A site made of helices poses a mixed chemical problem when its nonpolar side chains lie among lysines: a binder has to cover the hydrocarbon without stranding a charge away from water. Here such a site, on a chemoreceptor zinc-binding domain-containing protein from Roseicella aquatilis, faced a nanobody.

Target sequence: MTGFPRVPSRIVNCGAVRMSEFLNSAISAHLSWKGQLRRAMESPTSLNVAEAESDCLCSLGKWLQGTKGKERDSSEFKSLVASHATFHKAAGRVARLIQAGKQQEATAALEGGEFATASKETVKAIMALKTKLAAA

Starting nanobody: QVQLVEYGGGSVQAGGYLRLSCVASGSDFFLLDAGWYRQAPGKERELVASIDFLDKTKYADSVKGRFTISRDNAKNTVYLQMNSLKPEDTAVYYCAAEIYTRGTKNYWGQGTQVTVSS

Predicted structure:
């Protein structure tokens, strides 16, 4: 067995086209977190702390956990695992501050460079993996 | 290959408005940070407005309250809404963007002329 595992159920089995669509959806989902966290500062009941802080509950995280074989050894896959974990740590930090009612600290963490950097590195890592899979 | 192309330049009377568009085109790229710069005759190129890939904006003091930068990632387009234009805004306007392809590179458009007459 030499490839990535089957993508989540919303992705039909059409080879590279479906994997590219899945990874594009992962980019969009992760880009949406800043807006979700900002809205949660205004209305904390909209906050899903478990999803914000866990790198294994989102569709991308589940897919990364389920991937087997040699593809886990690629630098692109490893980089995505690492950047994705770092992103969810940053998102979780903001989410926990919101949950604790620490509005000012949550704003500083969300608008600080650390969150933006983690988000950018995750997008770049997803794009790098897309390129590698397209070349295979 | 990725290209940036500016649209929307032209001539307008003082007090008028223009909207510039910067469209990124190509295959397998992601538009990260972007900005608008301008260069008037005999002056150095200066930053007008920037927007990061998460929509955080910055503006030159000379345009605050009059210009608005925005982006539409679905269209790979960055906009500059220029209101209350002054003759001092006359310049060639350049789009610049950080774009990921097989690595991160900075790209510039060709520039578009904005002329504001009194």
């Amino acid at each position: 067995m030499t490839g990535f595992p089957r993508v989540p159920s919303r992705i039909v089995n059409c080879g590279a086209v479906r994997m590219s669509e899945f990874l594009n959806s992962a980019i969009s989902a992760h880009l949406s977190w800043k807006g979700q966290l900002r809205r949660a500062m205004e209305s904390p009941t909209s906050l899903n702390v478990a999803e914000a802080e866990s790198d294994c509950l989102c569709s991308l995280g589940k897919w990364l956990q389920g991937t087997k074989g040699k593809e886990r050894d690629s630098s692109e896959f490893k980089s995505l695992v690492a950047s994705h974990a770092t992103f969810h740590k940053a998102a979780g930090r903001v989410a926990r501050l919101i949950q604790a009612g620490k509005q000012q600290e949550a704003t500083a963490a969300l608008e600080g460079g650390e969150f933006a950097t983690a988000s950018k590195e995750t997008v770049k890592a997803i794009m790098a993996l897309k390129t590698k899979l397209a070349a295979a | 290959q990725v290209q940036l192309v500016e649209y929307g330049g032209g001539s307008v009377q003082a007090g008028g408005y223009l909207r510039l568009s910067c469209v990124a085109s190509g295959s397998d790229f992601f538009l990260l940070d972007a900005g608008w710069y301008r260069q008037a005759p005999g002056k150095e190129r200066e930053l007008v407005a920037s927007i990061d890939f998460l929509d955080k904006t910055k503006y030159a003091d000379s345009v605050k309250g009059r210009f608005t930068i925005s982006r539409d990632n679905a269209k790979n387009t960055v906009y500059l809404q220029m209101n209350s234009l002054k003759p001092e805004d006359t310049a060639v306007y350049y789009c610049a963007a950080e774009i990921y392809t097989r690595g991160t590179k900075n790209y510039w458009g060709q520039g578009t002329q904005v002329t504001v007459s009194s």

All structures were computed, and every verdict on binding was a prediction drawn from a modelled interface, not a measurement. Residues are numbered sequentially along each chain. Each mutant was made from and compared with the reference, the best design so far.

## Mutant 1: T104L

With T104L, the binder's predicted hold loosened. T104, in CDR3, had only grazed target K124, and the mutant had no reliable pose. So faint a contact did not explain the loss.

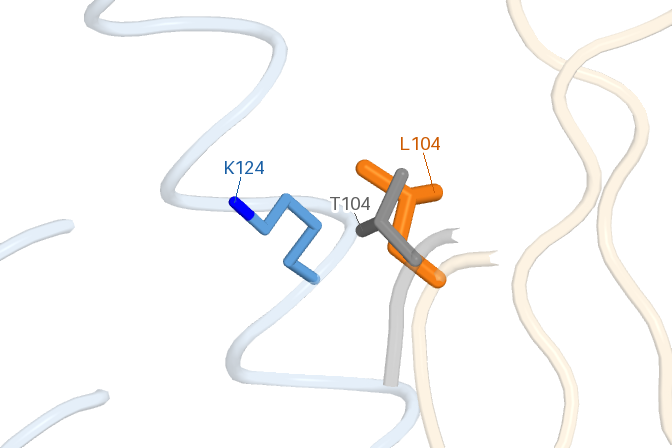
T104L beside target K124, with the old side chain gray, the new one orange and the target blue. Here and below, any dashes link polar atoms that lie close in one sampled model; some don't hold up in repeat predictions, and the text doesn't count them.

## Mutant 2: F29Y and D33Y

After the CDR1 swaps F29Y and D33Y, predicted affinity worsened sharply, and no dependable pose emerged. F29 had brushed target M127, whereas D33 had formed a salt bridge with target K120. Losing that charge pair was the likelier cause.

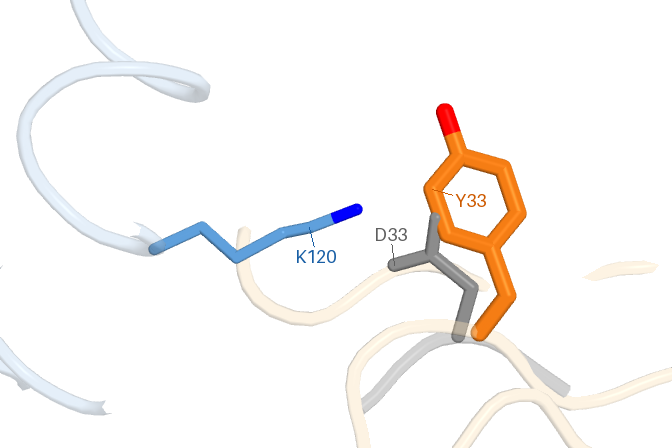
D33Y near target K120, laid onto the earlier design's pose.

## Mutant 3: D33S

Put simply, D33S was predicted to make the binder stick far less tightly, and its placement became uncertain. Serine is small and polar but cannot balance the charge of target K120, which suggested that the carboxylate itself mattered.

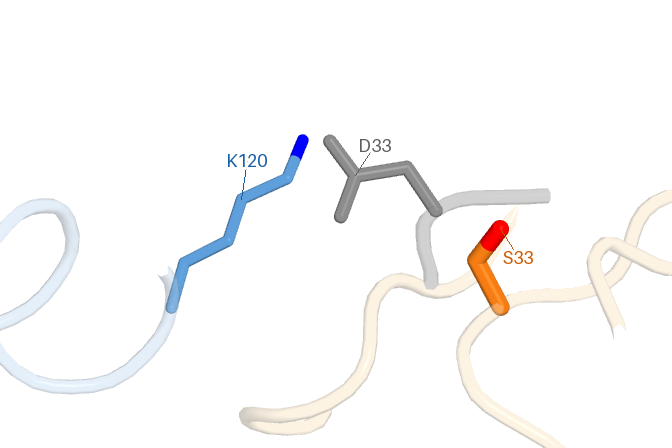
D33S beside target K120.

## Mutant 4: F53Q

With F53Q, the modelled hold loosened greatly. The CDR2 phenylalanine had rested against target L31, S119 and K120, while the mutant found no settled pose. A polar amide was probably a poor cover for this largely nonpolar patch.

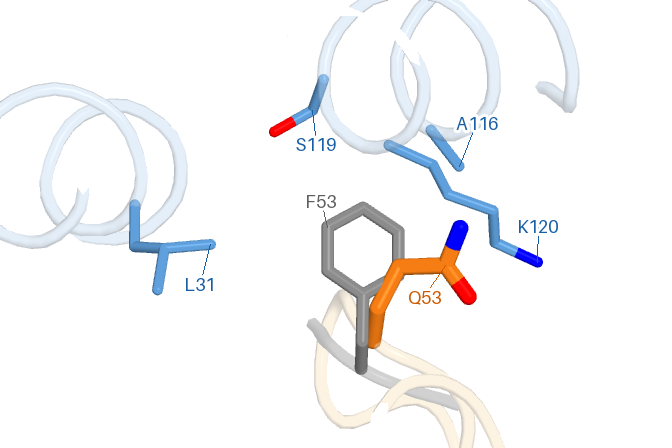
F53Q near target L31, S119 and K120, laid onto the earlier pose.

## Mutant 5: D28G and L54F

Following D28G and L54F, computed affinity fell steeply, leaving no trustworthy pose. D28 in CDR1 had scarcely met target M127, but L54 in CDR2 had nestled against target K34, F115 and A116. The ring may have been too bulky there, or glycine may have slackened CDR1.

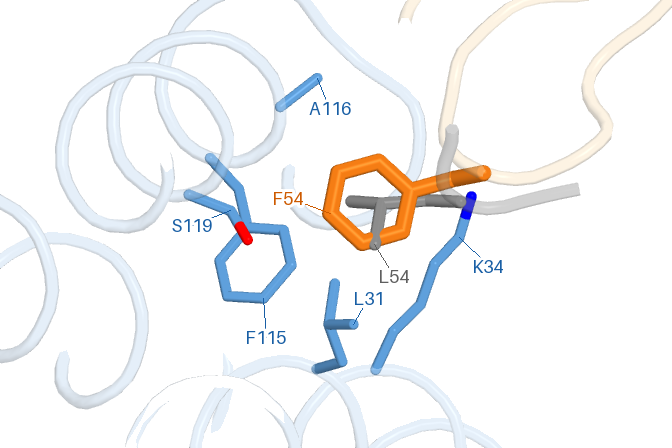
L54F among target L31, K34, F115, A116 and S119.

## Mutant 6: L31I, F53L and T104L

Together, L31I, F53L and T104L were predicted to make the binder stick more tightly, and this mutant became the reference. L53 kept target L31 and K120 and traded S119 for V123, while neighbouring L54 gained target L31 and S119. Binder residue 31 still made no lasting contact, and residue 104 still grazed target K124.

A smaller nonpolar residue at 53 may have let CDR2 seat better, although no swap was isolated as the cause. T104L, unfavorable alone, was carried along.

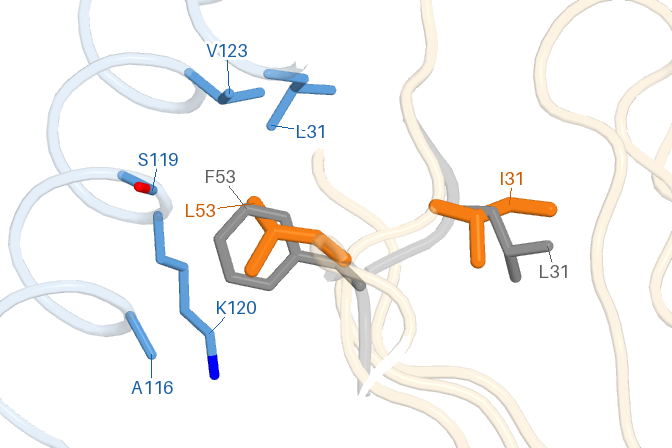
Binder swaps F53L and L31I, with target L31, S119, K120 and V123.

## Mutant 7: D52T

With D52T, the predicted hold was essentially unchanged, and the reference stood. This CDR2 position lost a glancing contact with target A116. Binder L54 also left target L31, and binder K56 lost a hydrogen bond to the backbone of target E111, so these contacts appeared dispensable.

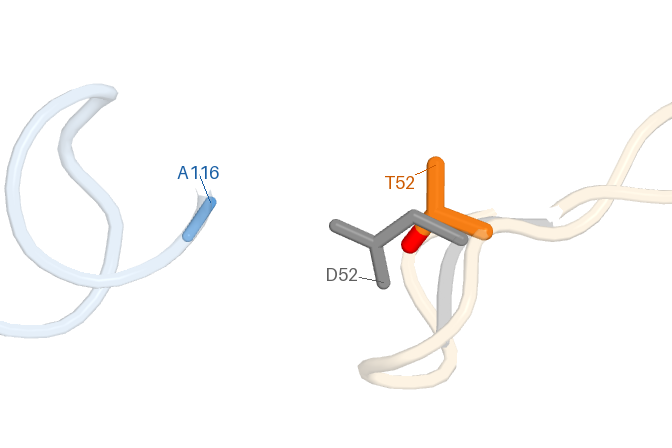
D52T beside target A116.

## Mutant 8: D33Y and L53I

After D33Y and L53I, modelled affinity was much worse, with no clear pose. Tyrosine again removed the charge paired with target K120, probably reason enough. Any effect of isoleucine's branching against target L31, K120 and V123 could not be separated.

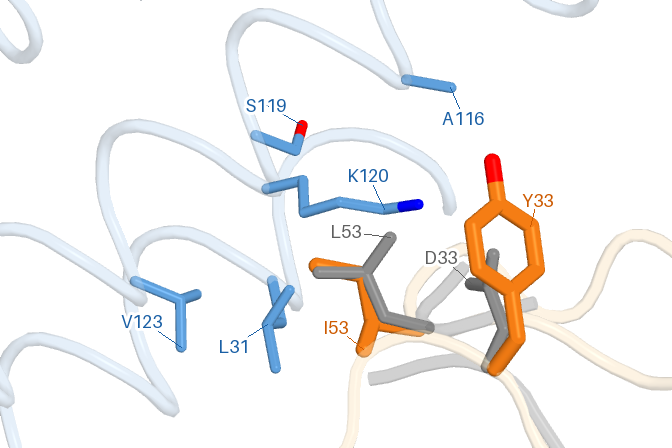
L53I and D33Y near target L31, K120 and V123, laid onto the earlier pose.

## Mutant 9: D28L

D28L was predicted to make the binder stick more tightly, and it was carried forward. In the reference, D28 had formed a salt bridge with target K130; leucine instead lightly touched target M127, K130 and A134. Binder L54 lost target L31, and K56 its hydrogen bond to target E111.

An exposed ion pair often gains little over hydration, so modest nonpolar cover may have been worth more here.

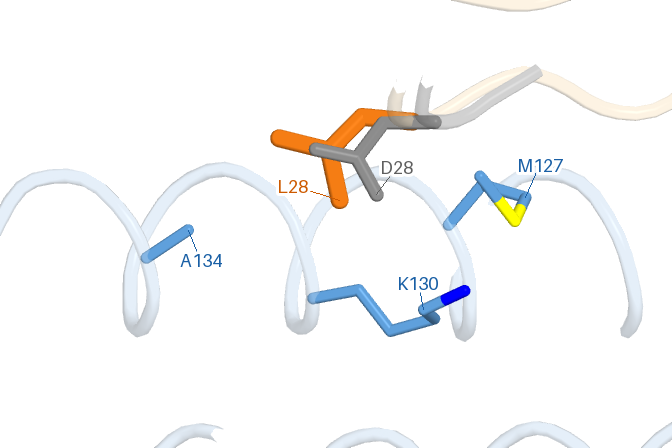
D28L beside target M127, K130 and A134.

## Mutant 10: F30W and Y100S

With F30W and Y100S, the computed hold weakened severely and the pose became unreliable. F30 in CDR1 had covered target I27, L31, V123 and M127, and Y100 in CDR3 had lain against target K124, M127 and A128. Tryptophan may have crowded the first patch, or serine uncovered the second.

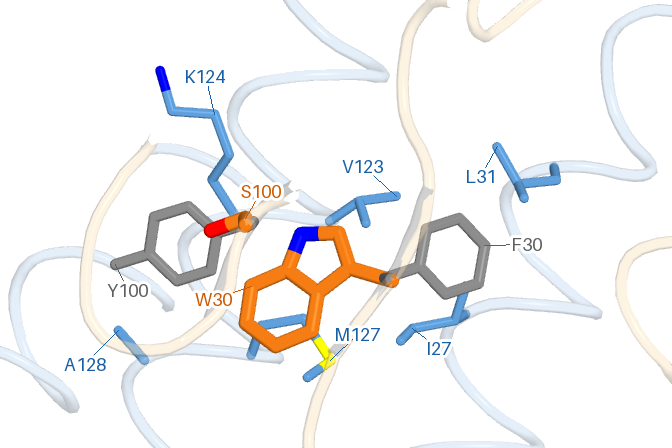
F30W and Y100S near target I27, L31, V123, K124, M127 and A128, laid onto the earlier pose.

## Mutant 11: L32M

Following L32M, predicted affinity worsened. Methionine kept this CDR1 position's contacts with target K120 and K124 and added V123, so the contacts did not explain the decline. Ordering a more flexible chain may have cost more than its reach returned.

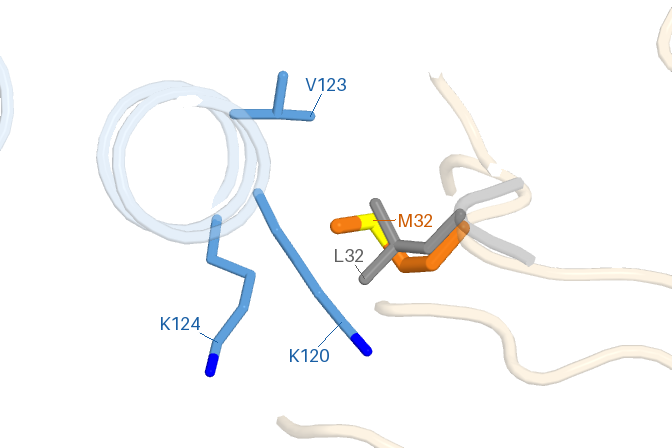
L32M against target K120, V123 and K124.

## Mutant 12: K105S

K105S was predicted to leave the binder sticking much as before, and it was not retained. Neither side chain at this CDR3 position engaged the target steadily, consistent with a charge that played little part in recognition.

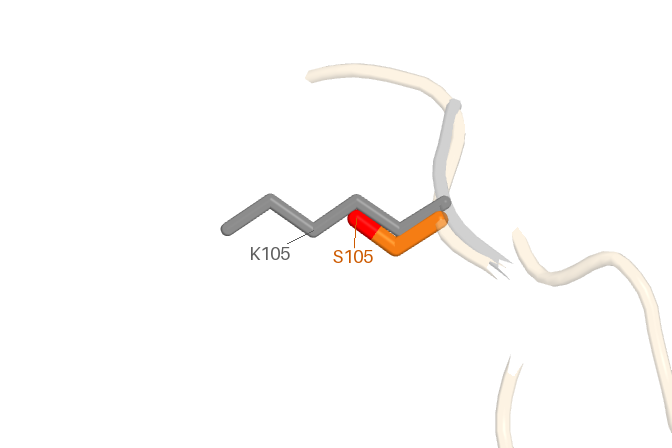
K105S, with no target residue close enough to draw.

## Mutant 13: L54R and R102K

With L54R and R102K, the modelled hold loosened drastically, and no credible pose remained. L54 had fitted against target K34, F115, A116 and S119, so arginine would bring a long cation to a partly nonpolar patch beside a lysine. That seemed more damaging than the conservative CDR3 swap at R102, which had only skimmed target T131.

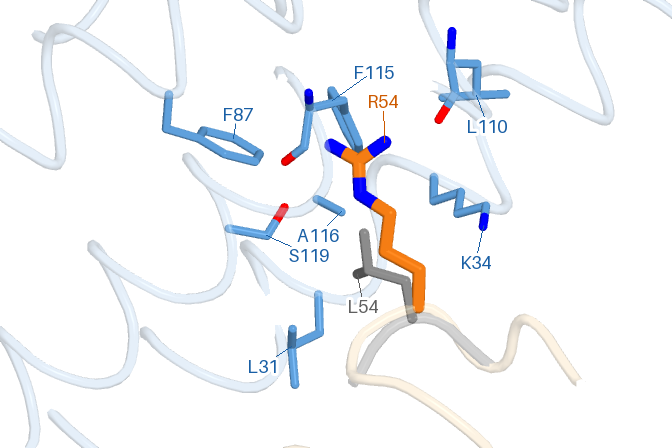
L54R near target K34, F115, A116 and S119, laid onto the earlier pose.

## Mutant 14: D33Q and L104F

After D33Q and L104F, computed affinity dropped heavily and the pose was unresolved. L104 had made no stable contact in this reference, so suspicion fell on glutamine, which can form hydrogen bonds but no salt bridge with target K120.

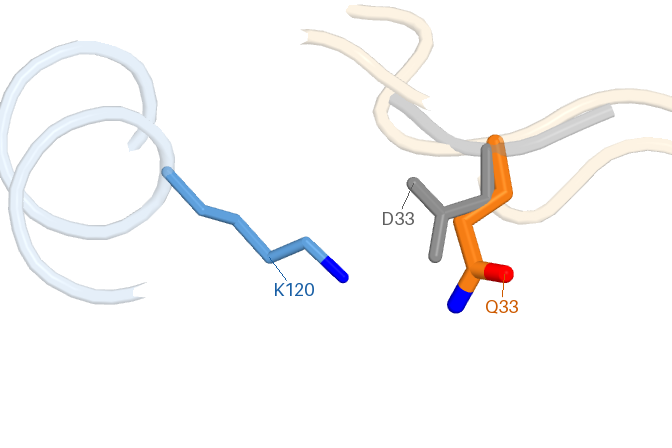
D33Q near target K120, laid onto the earlier pose.

## Mutant 15: F29I and T101W

Together, F29I and T101W were predicted to make the binder stick more tightly, and both entered the reference. Residue 29 still brushed target M127, while residue 101 in CDR3 lost its faint contact with target T131. Binder L104, however, now settled against target K124. The benefit may have come indirectly through loop shape, since neither swap's own contacts explained it.

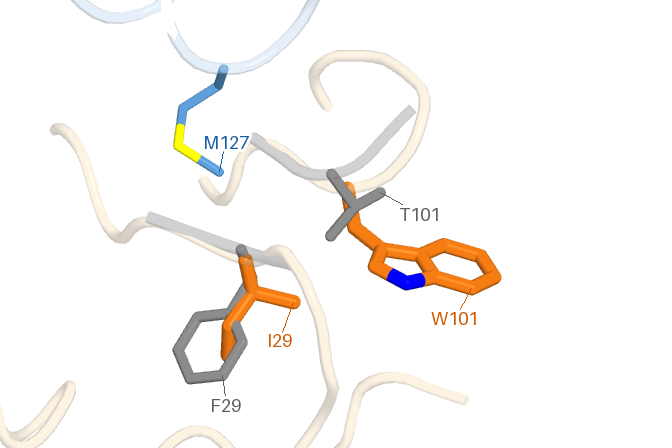
F29I and T101W, with target M127.

## Mutant 16: L28F, L53M and K56R

With L28F, L53M and K56R, the predicted hold became far looser and the placement doubtful. L28 had leaned on target A134, L53 had covered target L31, S119, K120 and V123, and K56 had just reached target K34 and E111. Each swap preserved chemical class but added length or bulk, suggesting a problem of fit in at least one.

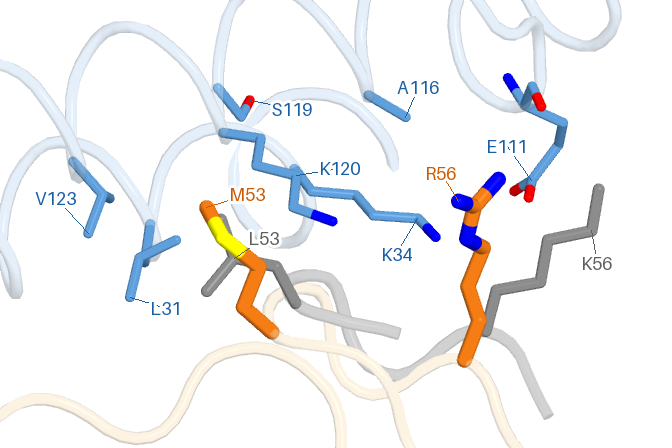
L53M and K56R, with target L31, K34, E111, S119, K120 and V123.

## Mutant 17: Y100R

Following Y100R, modelled affinity worsened greatly, with no secure pose. The tyrosine had lain over target M127 and A128. Arginine probably replaced its aromatic face poorly, and it also brought a positive charge near target K124.

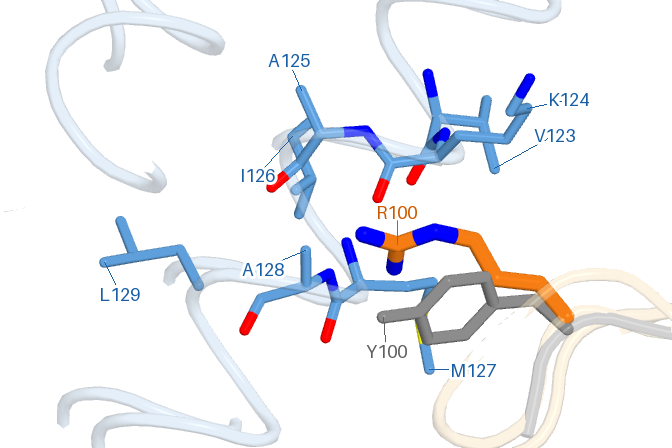
Y100R near target K124, M127 and A128, laid onto the earlier pose.

## Mutant 18: L32I, D33V and L54E

Put simply, L32I, D33V and L54E were predicted to make the binder stick far less tightly, and no firm pose was found. Isoleucine reshaped the residue facing target K120 and K124, valine removed a salt bridge to K120, and glutamate put charge where leucine had met target F115 and A116. Any of these could have contributed.

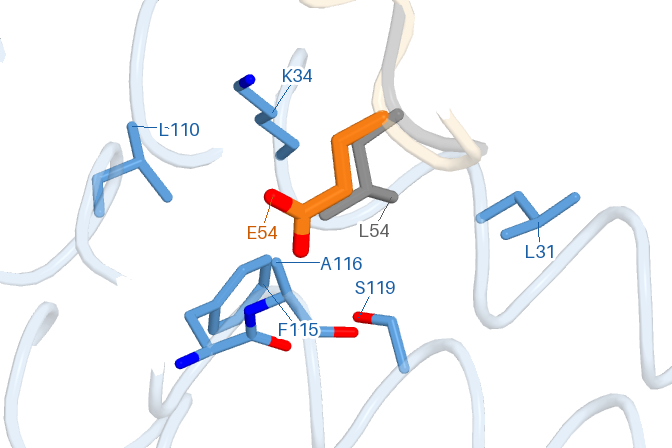
L54E near target K34, F115, A116 and S119, laid onto the earlier pose.

## What the predictions favored

The best design was mutant 15, carrying D28L, F29I, L31I, F53L, T101W and T104L. Its interface was modelled with confidence, and its predicted binding was far better than the starting nanobody's.

Final sequence: QVQLVEYGGGSVQAGGYLRLSCVASGSLIFILDAGWYRQAPGKERELVASIDLLDKTKYADSVKGRFTISRDNAKNTVYLQMNSLKPEDTAVYYCAAEIYWRGLKNYWGQGTQVTVSS

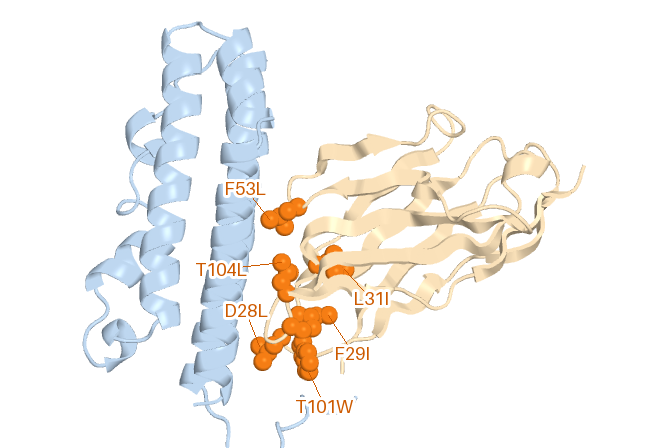
The final complex, with the target pale blue, the binder pale orange and side chains that differ from the start as orange spheres.

The predictions favored a binder that met target K120 with two carboxylates, D33 and E98, and covered the surrounding helices with nonpolar side chains. Every mutant lacking D33 fared far worse; E98 was never varied. Binder F30 covered target I27, L31, V123 and M127, and binder Y100 covered M127 and A128. Leucines suited binder positions 32, 53 and 54, and at 28 leucine outdid an aspartate that had made a salt bridge. Binder L104 lay against target K124 in only some backgrounds.

The swaps to avoid were those that neutralized D33, made position 53 polar, lengthened L32 or put a cation in place of Y100. Extra bulk at 30 or 54 and charge at 54 also looked unfavorable, though only on the evidence of combined swaps.